Q: What is the target, and where does the binder sit?

A: It is subunit E of an NAD(P)H-dependent oxidoreductase from Eubacteriales, possibly just one domain. A nanobody covers a patch of strands and neighbouring loops that mixes hydrophobic and acidic side chains. All structures and changes in binding here are computed, not measured.

Q: The target sequence is: MKRLQVQVCACNKCIMMGAMEIMENIESLKKLKVQLRLQTQIDLIMDKKICGDLSDDAAPVVIINDEVIEQATPEIVMEKIVKLTQRK

The starting nanobody, numbered sequentially rather than by an antibody scheme, is: QVQLQESGGGLVQAGGSLRVSCAASGRTSSILVTAWFRQAPGKEREFLAAMLSSGITQYGDSVRGRFTISRDYAKNSVDLQLDGLRPEDTAVYYCAALVRGGNIREPEAYAYWGQGTQVTVSS

Computed backbone of the complex, before any changes:
């Protein structure tokens, strides 16, 4: 089973800039993958320290496995997760 | 601006251990990832380990189980414990800081680098 680690910064700046929407989209995808019995497991981690003391311009910060994403959006994050979890 | 200084390198016999340390100064709150790389003679820089600001760690495949990355809060440093050293571990060990988005394992993603500390392992 393939495991994908997704880390979403939960600091106040990142929450204000959309981190909760990103988290909600990931949780919905996790439920869909279980329902469809897909082989990839998504580990979602929320932590206030992920972005450190970066300026508002970088928020929200998401880390997918080895890649740090600044100014993350649900669209960008979901696209990367889908690409990393595709069987083909 | 971030400045990084490595320390703890030296000469050690095969099978021995060393601890290298990375002290950061300047805008250290801007650091997303502190990582250790090494460069052996005639080779490209190799990713060894990373410490994310959250405390999560990642390791390069070739050093998993022998090297351990940790944060020393008293020294405000990110350390790499090198155990079971072999002559092929001889290299300059570099500390690097990632302050913008990018791939943690790619040297090109890191904006700040220390000068390196030499680790030499004799047979």
């Amino acid at each position: 089973m393939k495991r994908l680690q997704v880390q979403v910064c939960a600091c106040n700046k990142c929450i204000m800039m959309g981190a909760m929407e990103i988290m909600e989209n990931i949780e919905s995808l996790k439920k869909l993958k279980v329902q469809l019995r897909l082989q990839t497991q998504i580990d979602l981690i929320m932590d206030k320290k992920i972005c450190g003391d970066l300026s508002d311009d970088a928020a929200p910060v998401v880390i997918i496995n080895d890649e740090v994403i600044e100014q993350a959006t649900p669209e960008i994050v979901m696209e990367k997760i889908v690409k990393l979890t595709q069987r083909k | 601006q971030v400045q990084l200084q490595e320390s703890g390198g030296g000469l050690v016999q095969a099978g021995g251990s060393l601890r290298v340390s990375c002290a950061a100064s300047g805008r250290t709150s801007s650091i997303l990832v502190t990582a250790w790389f090494r460069q052996a003679p005639g080779k490209e820089r190799e990713f060894l380990a990373a410490m994310l600001s959250s405390g999560i760690t990642q390791y390069g495949d070739s050093v998993r189980g022998r090297f351990t990355i940790s944060r020393d809060y008293a020294k405000n440093s990110v350390d790499l414990q090198l155990d079971g050293l072999r002559p092929e571990d001889t290299a300059v060990y570099y500390c690097a800081a990632l302050v913008r988005g990018g791939n943690i394992r790619e040297p090109e993603a890191y904006a700040y680098w220390g000068q390196g500390t030499q680790v030499t392992v004799s047979s």

Each round alters the running best, initially this design. What comes of V99M in CDR3, where valine only grazes target E70?

A: It is predicted to bind more weakly. No reliable pose emerges, and so faint a contact does not explain why.

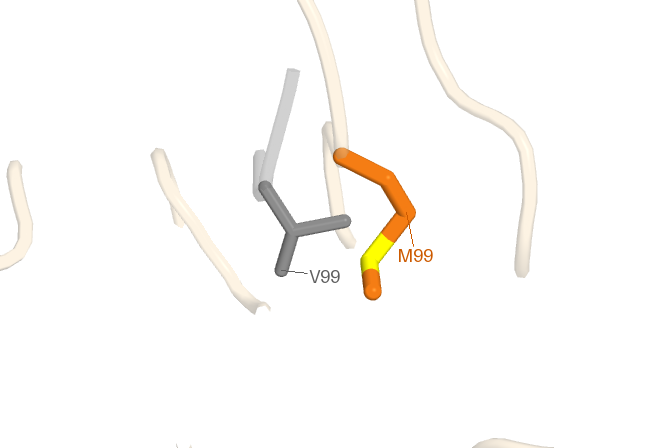
V99M, with the old side chain gray and the new orange; target residues, blue in these close-ups, are too distant to appear. Here and below, any dashes link polar atoms that lie close in one sampled model; a bond that most other predictions lack is treated as absent in the text.

Q: In CDR2, S54 rests against target D47 and I50. What does S54I do?

A: The variant is predicted to bind more weakly, and its placement is uncertain. A branched, oily group may fit poorly beside the aspartate.

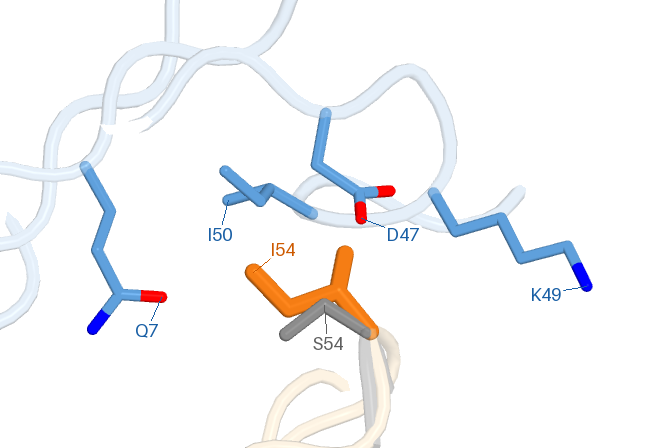
S54I laid onto the earlier pose, with target Q7, D47, K49 and I50.

Q: And L52I, where the CDR2 leucine packs against target I63?

A: Weaker binding is predicted, with no dependable pose. Isoleucine branches closer to the backbone, so shape may matter as well as hydrophobicity.

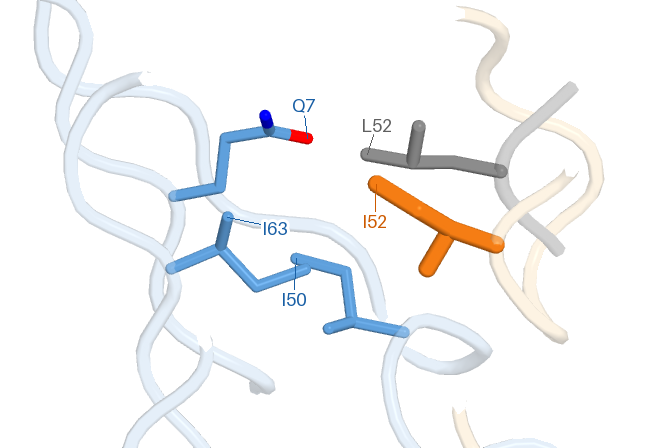
L52I near target Q7, I50 and I63.

Q: Q58 in CDR2 hydrogen-bonds to the backbone of target N65. How does Q58R fare?

A: It is predicted to bind more tightly and becomes the running best. Arginine keeps that bond and adds a hydrogen bond to target Q5 and a salt bridge with D66. Its reach and positive charge probably suit this polar, acidic spot.

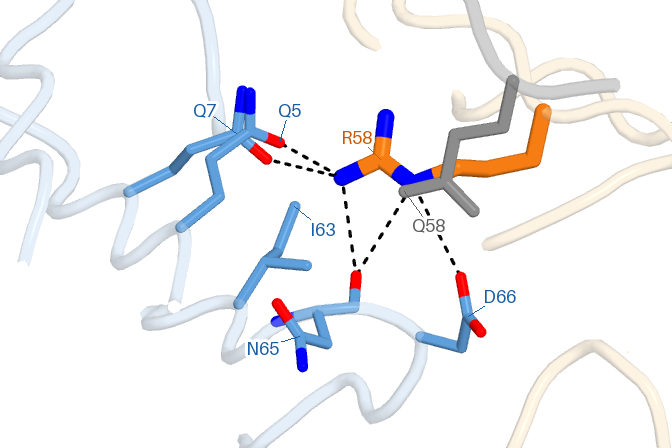
Q58R with target Q5, N65 and D66.

Q: What about R100P, at a CDR3 arginine that brushes target E70?

A: This swap is predicted to weaken binding, and the pose becomes unreliable. Proline may constrain the loop's backbone unfavorably.

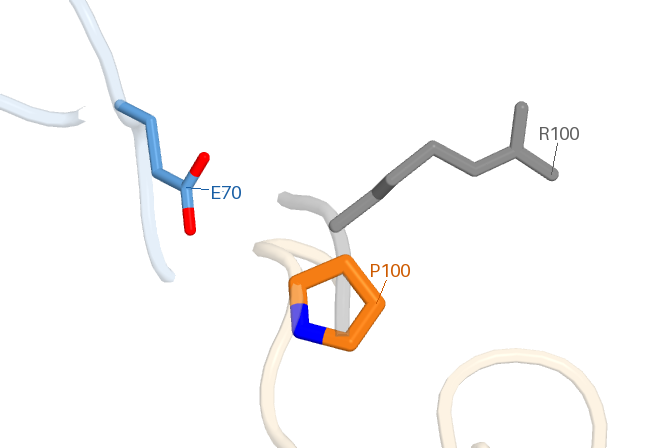
R100P beside target E70.

Q: G102 in CDR3 makes a backbone-to-backbone hydrogen bond with target V68. What happens with G102R?

A: The prediction is weaker binding, without a trustworthy pose. A long side chain may be hard to house where the backbones meet.

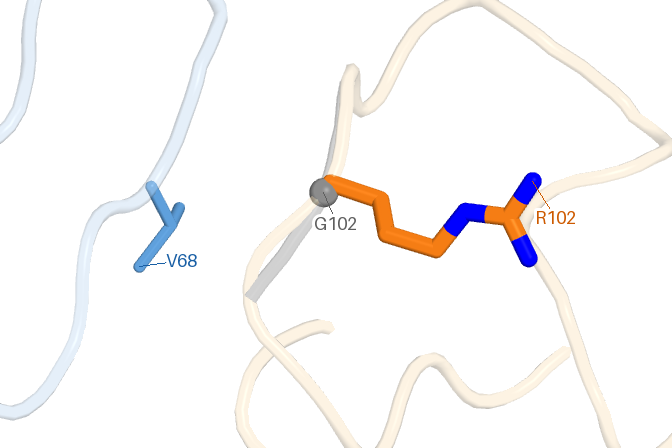
G102R beside target V68.

Q: In the running best, S53 of CDR2 lightly touches target I50, C51 and G52. What does S53T change?

A: Predicted binding is about the same, so serine stays. Threonine hydrogen-bonds to the backbone of target I50 and leans on target L54, apparently for little net gain.

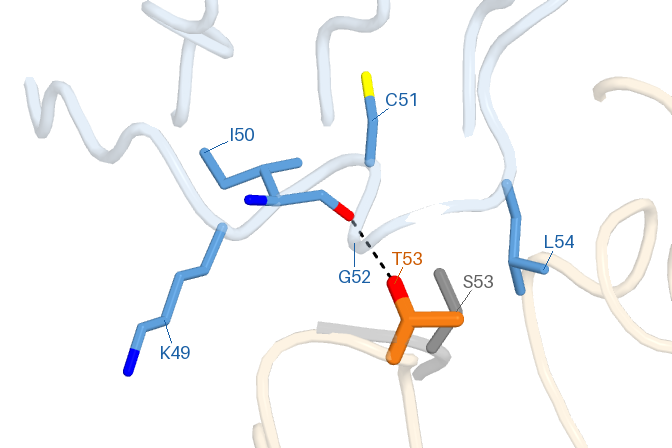
S53T with target I50, C51, G52 and L54.

Q: How about S29I in CDR1, where serine skims target D53 and L54?

A: It is predicted to bind about as well and is not kept. Isoleucine finds no lasting contact, though binder S30 now packs against target L54. Extra hydrophobic bulk seems to have no partner here.

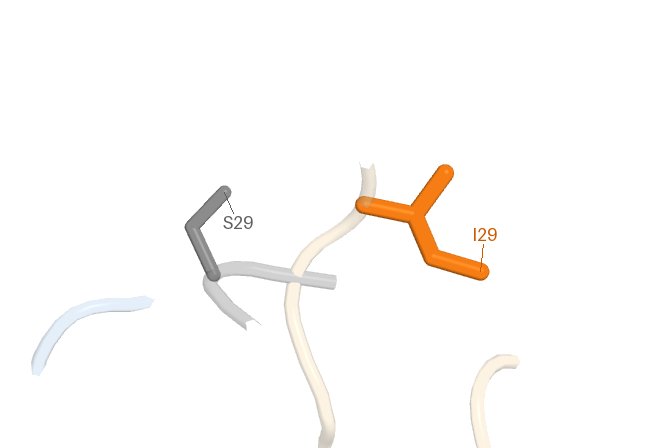
S29I with the old binder laid onto the new pose and no target residue near enough to draw.

Q: I104 in CDR3 packs against target D66, and their backbones share a hydrogen bond. What follows from I104H?

A: The design is predicted to bind far more weakly, with no convincing pose. A flat, polar ring may fail to reproduce the packing that supports the backbone bond.

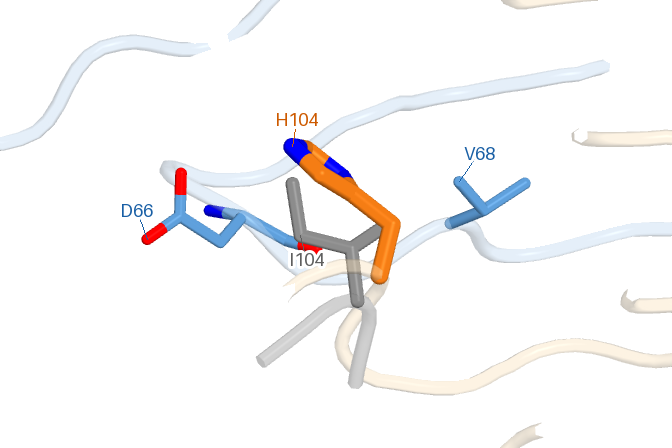
I104H with target D66 and V68.

Q: Back at S29, with its faint touch on target D53 and L54, what does S29A do?

A: Little change in binding is predicted, and serine stays. Alanine grazes those residues and target S55, while binder G101 loses its backbone hydrogen bond to target E70. Neither that bond nor the hydroxyl seems essential.

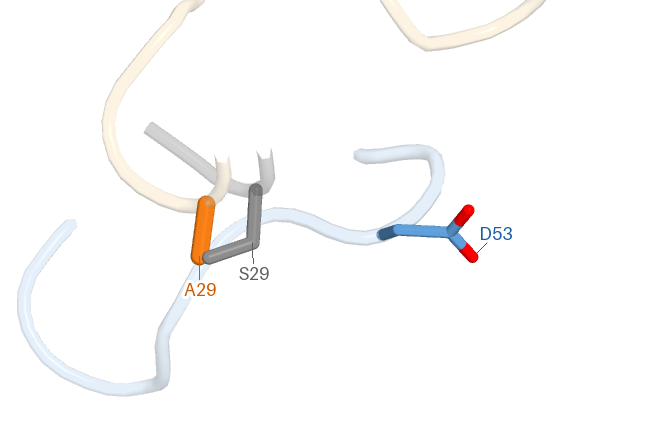
S29A near target D53.

Q: And G102Y, at the glycine paired with target V68's backbone?

A: Far weaker binding is predicted, and no pose is secure. As with arginine, bulk probably obstructs the close approach of the backbones.

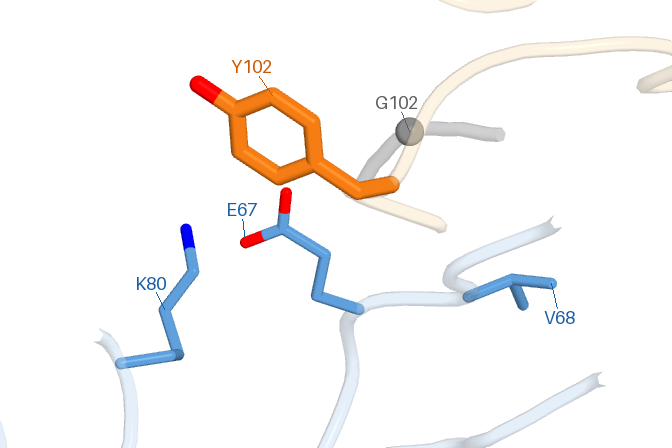
G102Y laid onto the earlier pose, with target E67, V68 and K80.

Q: What does R100S do, given arginine's slight contact with target E70?

A: It leaves predicted binding essentially unchanged and is not adopted. Serine also brushes E70, suggesting that proline's problem is its backbone effect rather than the missing charge.

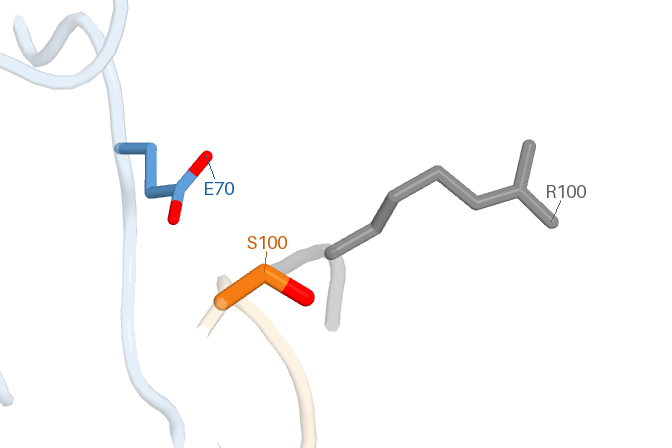
R100S beside target E70.

Q: R58 engages target Q5, N65 and D66. How does R58S compare?

A: It is predicted to bind more weakly, and its pose is in doubt. Serine is uncharged and probably too short to span those partners.

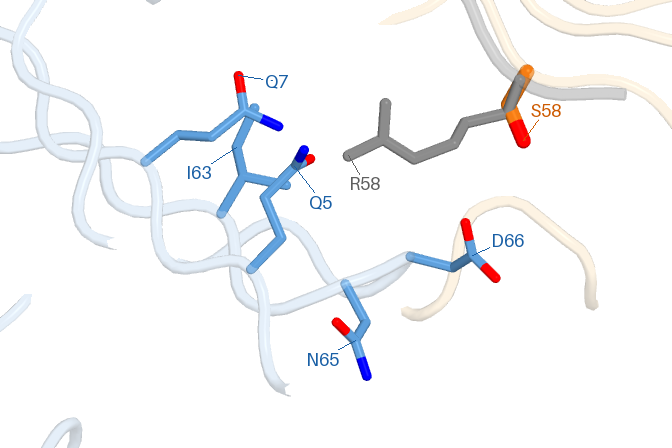
R58S with target Q5, N65 and D66.

Q: What about G102A, at the same backbone pairing with target V68?

A: Binding is predicted to hold roughly level, so glycine remains. Alanine preserves the hydrogen bond, which suggests room for a methyl group but not for the larger side chains tried.

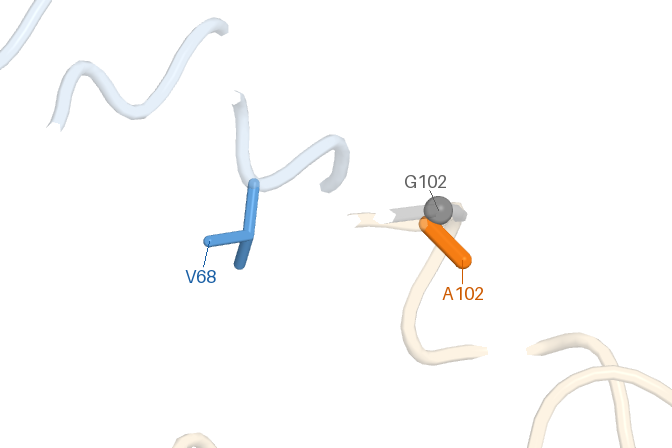
G102A beside target V68.

Q: L32 in CDR1 packs against target L54. What comes of L32Y?

A: It is predicted to bind far more tightly and becomes the running best, alongside R58. Tyrosine packs against target C51, L54, V61, V68 and E70, and hydrogen-bonds to E70, although binder L52 loses its packing on target I63. The ring likely fills a hydrophobic patch more fully, with its hydroxyl suited to the acidic rim.

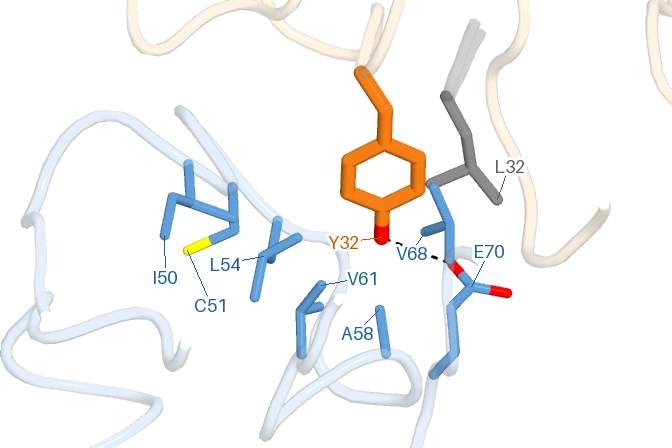
L32Y among target C51, L54, V61, V68 and E70.

Q: R100 now lightly touches target V68 and E70. What does R100K do?

A: No real shift in binding is predicted, and arginine stays. Lysine makes the same faint contacts, consistent with a side chain that contributes little.

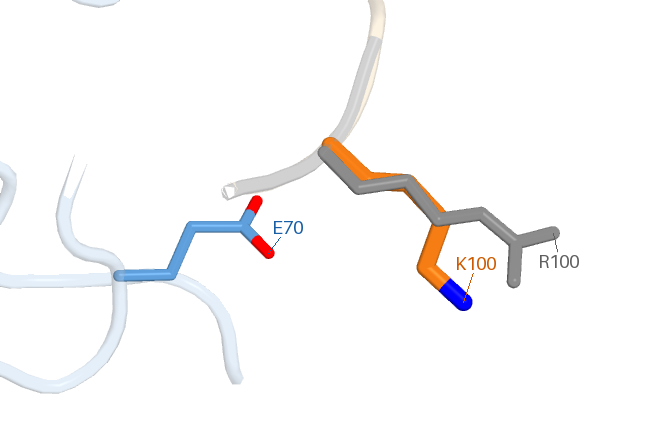
R100K beside target E70.

Q: In the current model, S53 hydrogen-bonds to the backbone of target K49 and I50. How does S53R fare?

A: Tighter binding is predicted, making this the running best. Arginine gives up those bonds and lies along target K49, I50, C51 and G52, while binder S29 gains a hydrogen bond to target D53. It forms no salt bridge, so broader packing on the loop, perhaps helped by the new S29 bond, is the likelier reason.

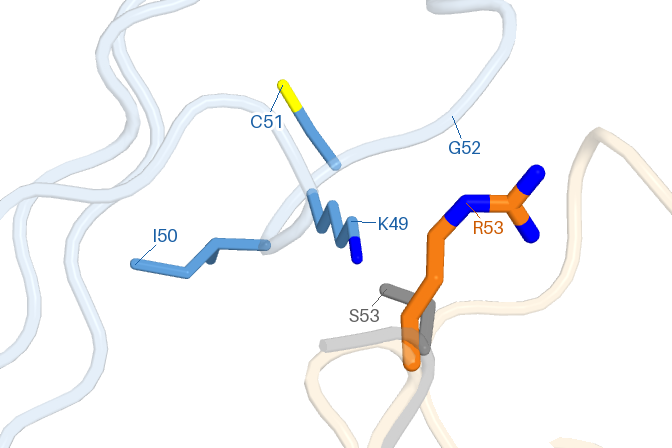
S53R along target K49, I50, C51 and G52.

Q: Which design comes out best overall?

A: The one carrying L32Y/S53R/Q58R, which has a confidently modelled interface and is predicted to bind far more tightly than the start. Its sequence is: QVQLQESGGGLVQAGGSLRVSCAASGRTSSIYVTAWFRQAPGKEREFLAAMLRSGITRYGDSVRGRFTISRDYAKNSVDLQLDGLRPEDTAVYYCAALVRGGNIREPEAYAYWGQGTQVTVSS

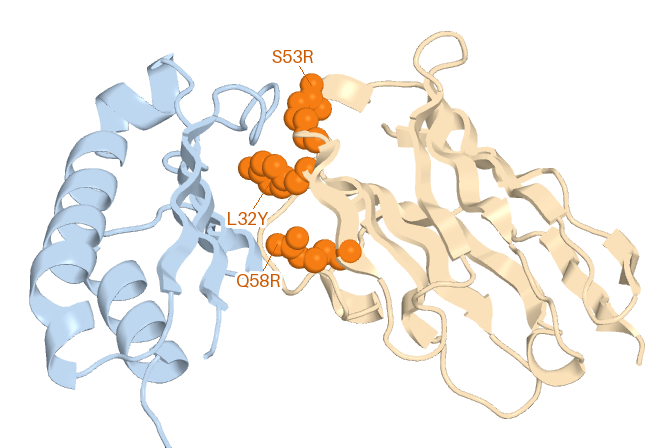
The final complex, target pale blue and binder pale orange, with the changed side chains as orange spheres.

Q: What does this target want from a binder?

A: The predictions favor tyrosine at binder position 32, covering the hydrophobic patch around target L54, V61 and V68 and bonding to E70. They favor long arginines at 53, to lie along the target's K49 to G52 loop, and at 58, to reach target Q5, N65 and D66.

In CDR3, they favor glycine or alanine at 102 and isoleucine at 104, whose backbones pair with target V68 and D66. Binder L98 on target V68, R105 on target D66 and I56 on target Q7 also contribute contacts, though no swap tests them. Binder positions 29 and 100 tolerate some variety.

The predictions argue most strongly against bulk at 102, especially tyrosine, and histidine at 104. They also disfavor proline at 100, serine at 58, methionine at 99, and isoleucine at 52 or 54.